# Tuning a minibinder against a bacterial GTPase

The target, a GTPase from Oxalobacteraceae or possibly one domain of it: MTAAVRHATPLTLVSGGRAGEREASIAQVLLPEQPSAVILEGLADGNSILADLAEQTSPSFPLQLLRIAPGCLCCSGNLVLRVTLNRLLRHPPARLFISLADATHIEQLRTWLTASPYDVLLAPQADIVVS

The starting binder, 82 residues long: SQIEFLREILVEDRAIRARLLARLAAFGGPSEIAERIRARFRRRHPGFEPEPGENYEDLALLYFMYEDEIEEAERELAALEQ

A model of the two together, with the target as the first chain:
Amino acid sequence: MTAAVRHATPLTLVSGGRAGEREASIAQVLLPEQPSAVILEGLADGNSILADLAEQTSPSFPLQLLRIAPGCLCCSGNLVLRVTLNRLLRHPPARLFISLADATHIEQLRTWLTASPYDVLLAPQADIVVS
Amino acid sequence: SQIEFLREILVEDRAIRARLLARLAAFGGPSEIAERIRARFRRRHPGFEPEPGENYEDLALLYFMYEDEIEEAERELAALEQ
């Protein structure tokens, strides 16, 4: 095996409900020994469960939490998401979650995330939809 | 490969940085950083006009996010190409 072997990062899109509910759904599926990254769009709706977990991060439960301002994640001009994702994928986590404040354009975002260069870097998983 | 990923993102990231610099250069208002950016850009792109309604602080933050990412990617690429 070469030292440069890269495996696609499982990507889960999370939508629906309120911000805290989306965070709770992510927290329920995190694995203690797998470094995970979570990109949260928008403001917390109270105390942030994932922010609390990230403050407690240790070698047994590493969690990167990245918050971006509300905006259209599906638009070609969402430059904040692009730069955030590119920075993250230079040293990819074992799993990536993106929590959407508004799922109106989730299919456009999915299309963007499955196009070059991300098509070989990310492996889409089933969405988490909070009802 | 990592080298291919870095080269691919750098091409577009540099183009994005140039467009952000153009928009910052057209912005009015006081700031030492903005003045440095405006002076650099206006020499290269005379006549550019900003989009109405842009927020200078958000645009400057975004510009520096790309500047930092490009510098990190260039450093990593140079190390891999040794």

The site on the target was mostly helical. It ran from nonpolar L79, V80 and V83, past R82, N86, R87 and R90, to a patch formed by L89, P117, Y118, L121 and the loop residue S116.

The starting binder met this surface with helices 1 and 3. On helix 1, Q2, F5 and L6 gathered around the target's R90, E8 reached S116, I9 lay against N86, and E12, D13 and I16 surrounded R82. On helix 3, L62, M65 and Y66 covered the nonpolar stretch, while E69 and E76 formed salt bridges to target arginines.

All structures here were modeled, so every effect on binding is a prediction and not a measurement. Each round mutated the best design so far, called the template, and was judged against it.

## Round 1: L62→V and Y66→D

For L62→V with Y66→D, the predicted binding verdict was strongly unfavorable. On binder helix 3, L62 had rested against the target's L79 and V80, while Y66 had covered L79 and V83 and hydrogen-bonded to the L79 backbone. The variant could not be placed reliably on the target. Both replacements were smaller, and aspartate brought a charge to a greasy surface, so either could have contributed. The starting design remained the template.

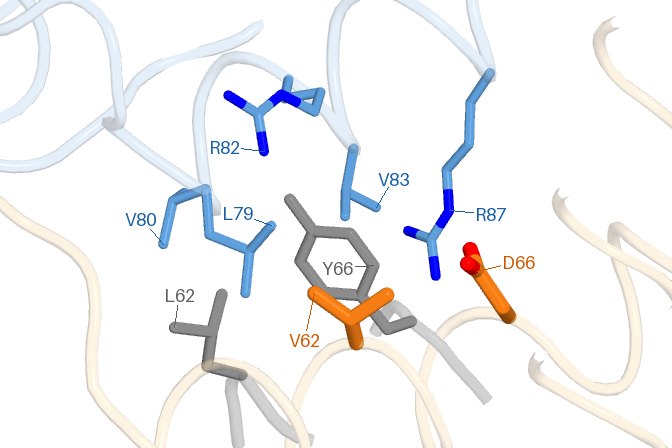
L62→V and Y66→D near target L79, V80, R82, V83 and R87, with old side chains in gray, new ones in orange and target residues in blue. These views use one predicted model apiece and draw its polar contacts as dashes; the text counts only contacts that most of the models share.

## Round 2: E8→Q

With E8→Q on the binder, predicted affinity roughly matched the template's. Glutamine kept this helix 1 position's hydrogen bond to the target's S116 and its contact with P117. An amide can accept a hydrogen bond much as a carboxylate can, which suggests that the negative charge mattered little here. The mutation was not carried forward.

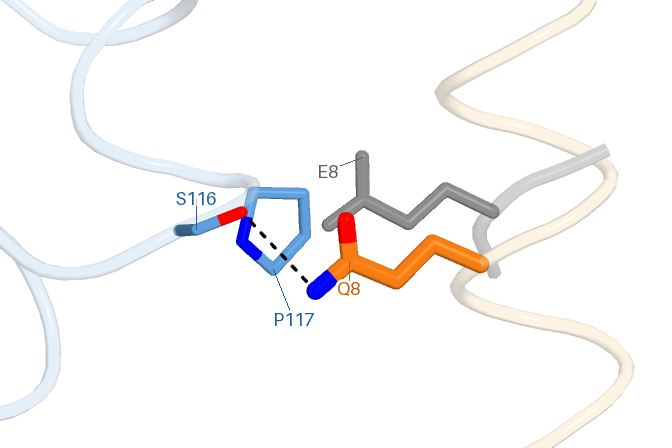
E8→Q beside target S116 and P117.

## Round 3: A25→D

Applied to this binder, A25→D was predicted to be about neutral for binding. Neither alanine nor aspartate at this helix 1 position touched the target consistently. Elsewhere, the binder's E69 lost its salt bridge to the target's R87 and gained a contact with N86, with no evident net effect. The template stayed the same.

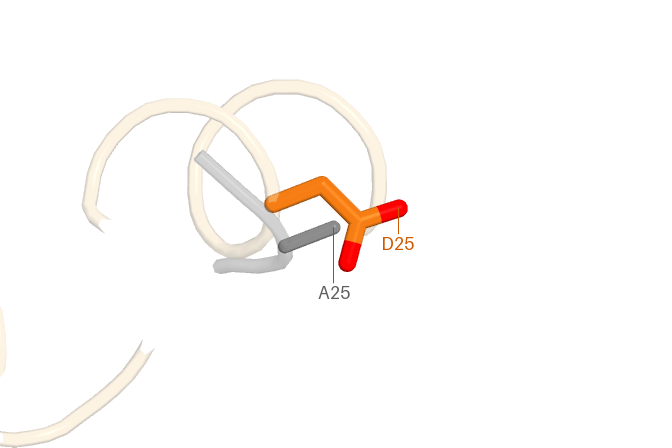
A25→D, with no target residue close enough to be drawn.

## Round 4: L20→F

With L20→F in place, the modeled binder appeared to fall far short of the template. L20, on helix 1, had only grazed the target's L79, yet the phenylalanine variant had no dependable bound arrangement. So slight a contact does not explain the loss. The rigid ring may have crowded the interface edge or disturbed the binder's own helices. Leucine was retained.

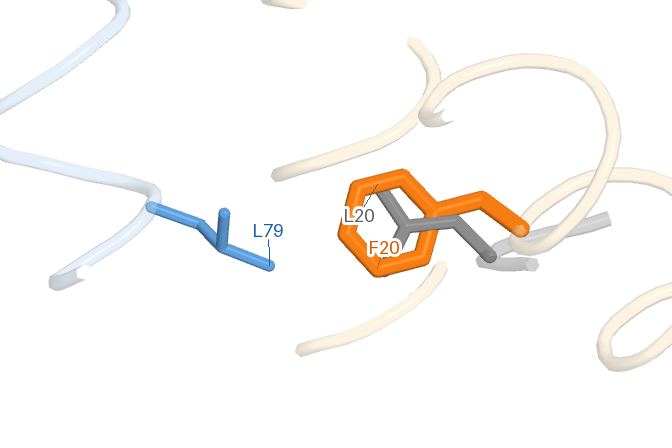
L20→F near target L79.

## Round 5: L6→V and E8→R

Against the template, the variant carrying L6→V and E8→R lost on predicted affinity. Valine still touched the target's R90, as leucine had. Arginine, however, gave up the hydrogen bond to S116 and merely brushed S116, P117, D119 and V120.

The binder also shifted on the target. Its F5 left L89 and R90, and its E12 moved from R82 to P117. New interactions, including a hydrogen bond from Y66 to the target's V83 backbone, apparently did not compensate. Neither mutation could be blamed individually, and both were dropped.

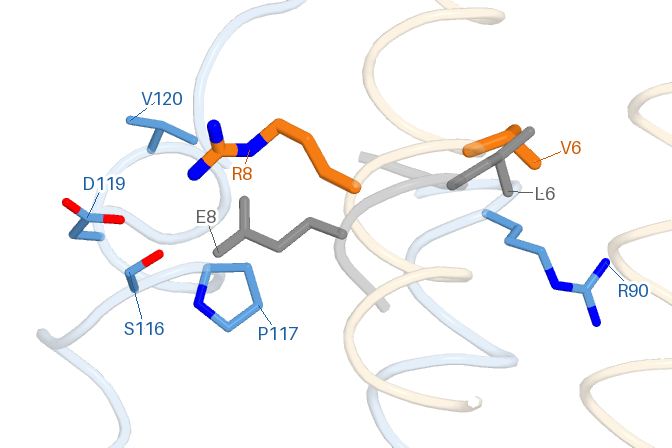
L6→V and E8→R with target R90, S116, P117, D119 and V120.

## Round 6: L61→M and Y66→V

According to the model, L61→M with Y66→V likely diminished binding. Position 61 on helix 3 stayed essentially clear of the target with either side chain. Valine at 66 lost tyrosine's hydrogen bond and contact with the target's L79, and only skimmed V83. That lost reach is the more visible explanation, although an effect of methionine cannot be excluded. The template was unchanged.

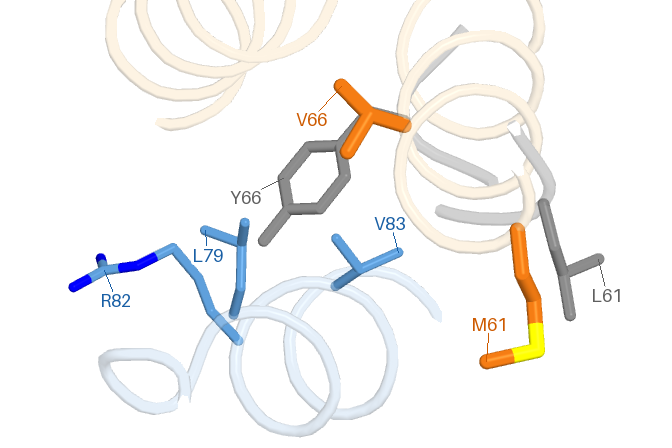
L61→M and Y66→V, with target L79, R82 and V83.

## Round 7: I9→V and Y66→W

For I9→V with Y66→W, the computed verdict on binding was heavily unfavorable. The binder's I9 had lain against the target's N86, and Y66 against L79 and V83. No trustworthy complex emerged for the variant. Tryptophan is aromatic, but it is bulkier than tyrosine and places its hydrogen-bond donor differently, so it may have fitted poorly. Trimming I9 could also have loosened helix 1. Neither mutation was kept.

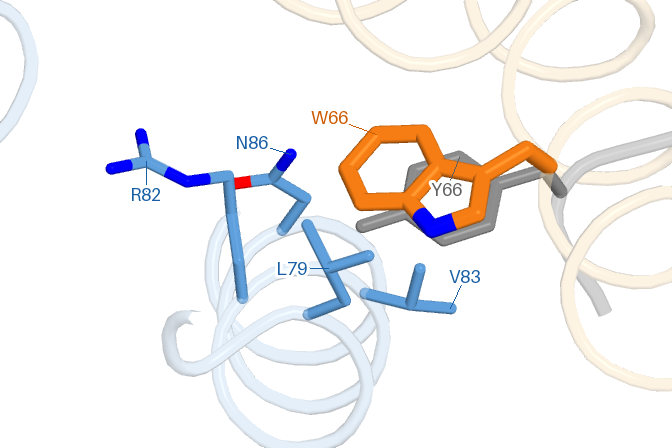
Y66→W with target L79, R82, V83 and N86.

## Round 8: F5→Q

With F5→Q on the binder, predicted affinity dropped far below the template's. The phenylalanine on helix 1 had nestled among the target's L89, R90 and L121, and with glutamine the binder's position became uncertain. A flexible, polar amide is a poor substitute for a flat nonpolar ring between leucines, so F5 probably served as a hydrophobic anchor. It stayed in the template.

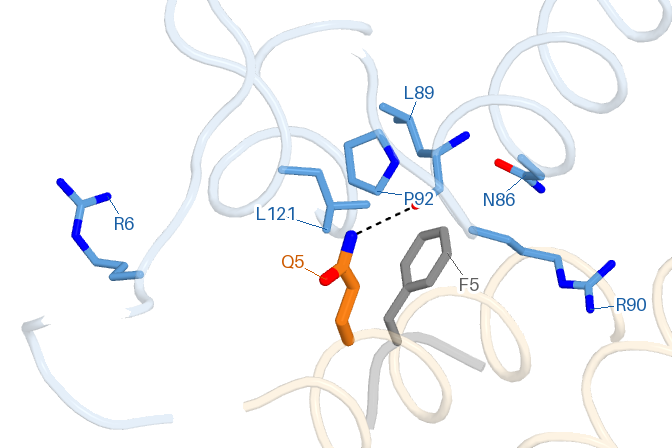
F5→Q among target R6, N86, L89, R90, P92 and L121.

## Round 9: L61→F and E76→D

Applied together, L61→F and E76→D were predicted to be highly beneficial for binding. Phenylalanine at 61, like leucine, had no lasting contact with the target. Aspartate at 76 kept the salt bridge to the target's R90 with a side chain one carbon shorter.

Several other binder residues adjusted. Q2 gained a hydrogen bond to the L89 backbone, F5 traded R90 for N86, and M65 picked up V80 as L62 released it. The shorter acid may have held R90 more firmly, or the new ring may have changed how the binder's helices sat together. Neither mutation was tested alone, so the credit belongs to the pair. This variant became the template.

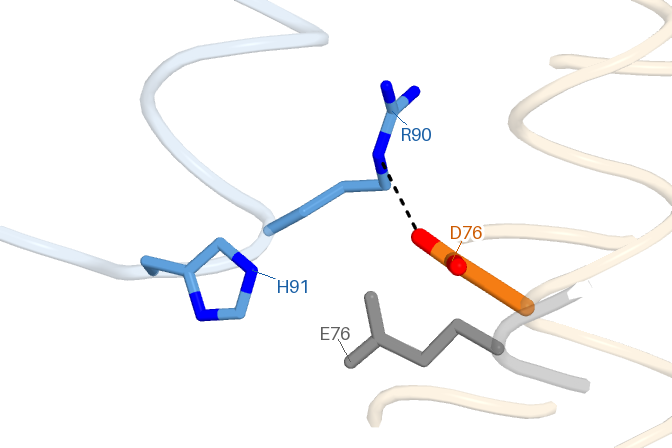
E76→D near target R90 and H91.

## Round 10: M65→L

With M65→L in place, the binder was predicted to outbind the new template. Leucine on helix 3 touched the same target residues as methionine, V80 and V83, so the contacts alone do not explain the gain. Leucine is branched and has fewer rotatable bonds, and it may have settled against the valines more snugly or with less loss of freedom. The template now carried F61, L65 and D76.

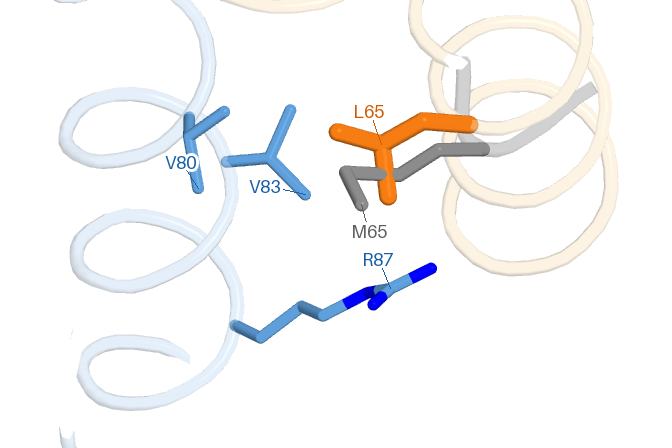
M65→L with target V80, V83 and R87.

## Round 11: F5→Y

Against the template, the F5→Y variant lost badly on predicted affinity. The binder's F5 had been in contact with the target's N86, L89, P117 and L121. Tyrosine hydrogen-bonded to the N86 backbone and still touched L121, but lost L89 and P117. The binder's Q2 also gave up its hydrogen bond to L89 and its contact with R90.

Satisfying the hydroxyl may have pulled the ring out of its nonpolar seat. As with glutamine in round 8, added polarity seemed to suit this position poorly, and phenylalanine was kept.

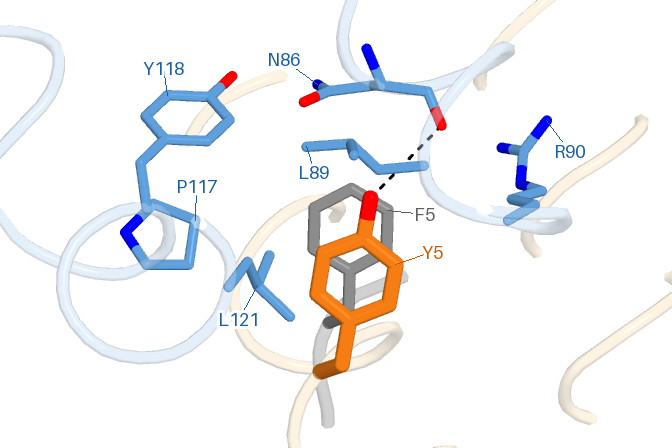
F5→Y among target N86, L89, R90, P117, Y118 and L121.

## Round 12: E69→L

The model indicated that E69→L likely weakened binding severely. E69, on helix 3, had leaned on the target's V83 while forming salt bridges to R87 and R90. The leucine variant found no convincing placement. Leucine could in principle cover a valine, but it offers nothing to the arginines' charges, which points to the carboxylate as the important feature. E69 was retained.

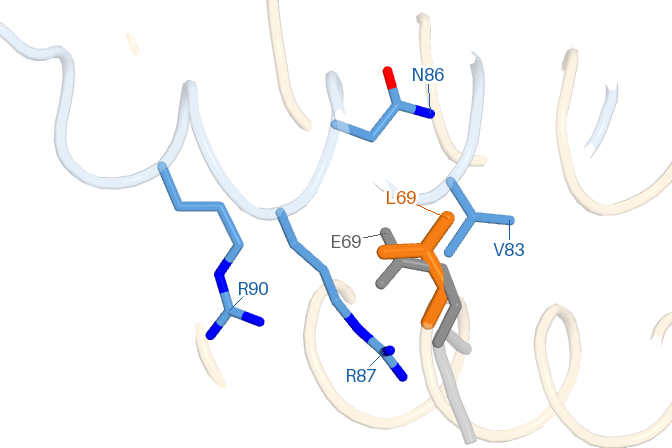
E69→L with target V83, N86, R87 and R90.

## Round 13: Y66→E

For Y66→E, the predicted effect on binding was sharply unfavorable. The binder's tyrosine had covered the target's L79 and V83 and hydrogen-bonded to the L79 backbone, and without it the complex could not be modeled with confidence. Unlike the earlier mutations at 66, this one came alone. Together with the aspartate, valine and tryptophan variants, it suggests that the site favors tyrosine's particular combination of ring, reach and hydroxyl. The template kept Y66.

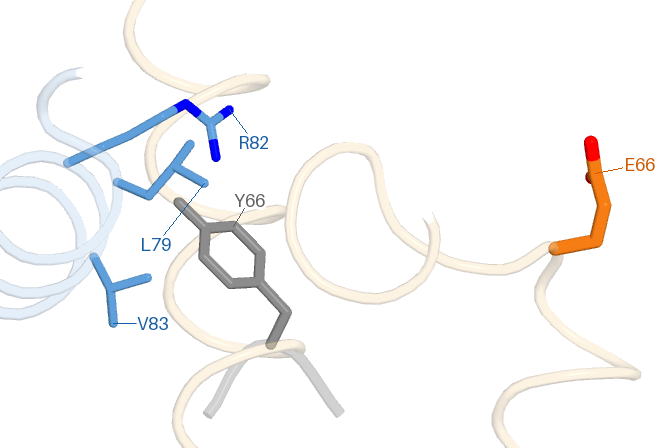
Y66→E laid onto the template's pose, with target L79, R82 and V83.

## Round 14: E8→R and E69→Q

With E8→R and E69→Q on the binder, computed affinity decreased greatly relative to the template. This time R8 kept the hydrogen bond to the target's S116 and the contact with P117, and added a salt bridge to D119. Q69 touched V83, N86 and R87, but the salt bridges to R87 and R90 were gone.

Along helix 1, F5 left N86 and gained Y118 and V120, L6 lost R90, and I9 lost its backbone hydrogen bond to R82, while Q2 gained one to the R90 backbone. Neutralizing 69 is a plausible cause given round 12, but arginine at 8 had also appeared in an unfavorable pair. Both mutations were discarded.

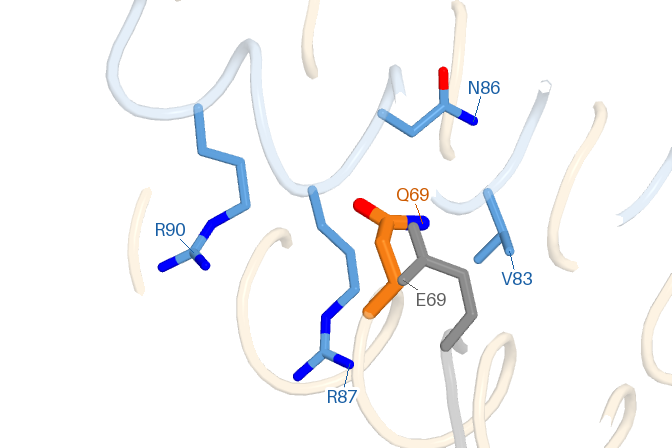
E69→Q with target V83, N86, R87 and R90.

## Round 15: D68→Q and D76→Q

Applied to this binder, D68→Q with D76→Q was predicted to be very detrimental to binding. On helix 3, D68 had made only glancing contact with the target's R87, and glutamine lost even that. Q76 still touched R90 and hydrogen-bonded to it, but could not form a salt bridge. The binder's L65 slipped off V80, while E69 and E72 gained close contacts with R87 and R90, respectively.

Removing negative charge beside these arginines probably weakened the attraction, though the share of each mutation is unknown. The template kept both aspartates.

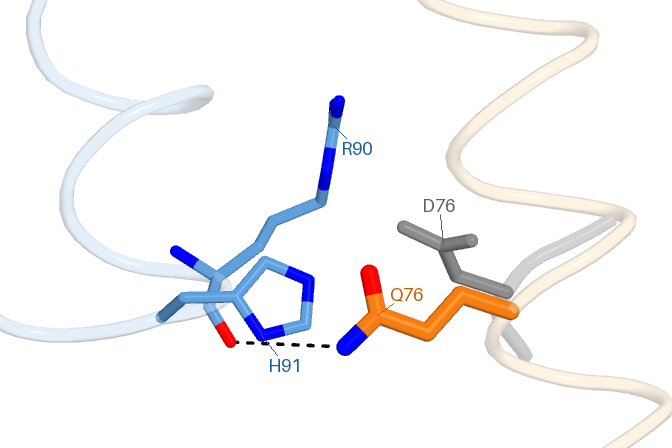
D76→Q near target R90 and H91.

## Round 16: E69→Q and D76→L

With E69→Q and D76→L in place, the binder appeared in the model to underperform the template by a wide margin. E69 had paired with the target's R87 and R90, and D76 with R90. With both carboxylates removed, no reliable binding mode was found. The result fits the idea that this end of helix 3 depends on complementary charge, although it does not separate the two positions. Neither mutation was adopted.

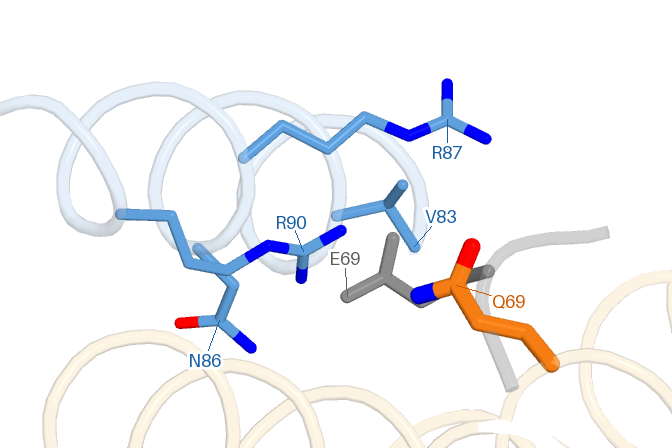
E69→Q laid onto the template's pose, with target V83, N86, R87 and R90.

## The best design

The best design overall came from round 10 and carried L61→F, M65→L and E76→D. It was predicted to bind far better than the starting design, and its interface was modeled with confidence.

Its sequence: SQIEFLREILVEDRAIRARLLARLAAFGGPSEIAERIRARFRRRHPGFEPEPGENYEDLAFLYFLYEDEIEEAERDLAALEQ

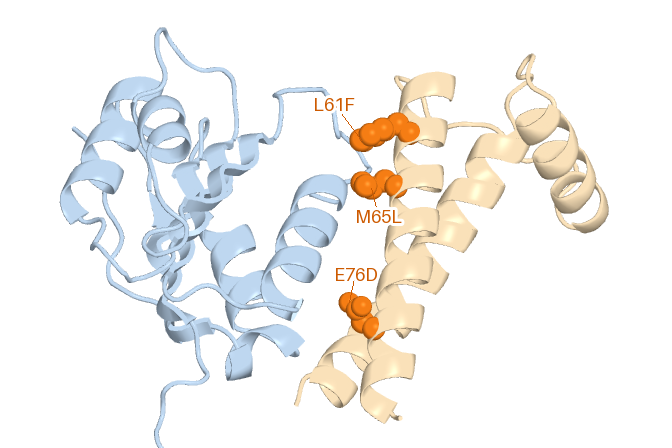
The final complex, with the target in pale blue, the binder in pale orange and the side chains that differ from the start as orange spheres.

## What this target wants from a binder

The predictions favor well-fitted hydrophobic side chains on the target's nonpolar patches. Binder position 5 preferred phenylalanine against N86, L89, P117 and L121. Position 66 preferred tyrosine, which covered L79 and V83 and hydrogen-bonded to the L79 backbone. At 65, leucine suited V80 and V83 better than methionine.

They also favor acids facing the target's arginines. E69 bridged R87 and R90, with the clearest evidence for its importance, and D76 paired with R90. D76 and the non-contacting F61 are best kept together, since their gain was seen only as a pair. E72 paired with R87 and D13 with R82 in the final model, but neither was mutated. Position 8 accepted glutamate or glutamine beside S116, and position 25 tolerated aspartate.

The predictions argue against polar groups at 5, replacing the tyrosine at 66, a bulky ring at 20, and removing negative charge opposite R87 and R90. Arginine at 8 also warrants caution, although it was tried only in pairs. A new hydrogen bond or salt bridge did not rescue predicted binding when established contacts were lost alongside it.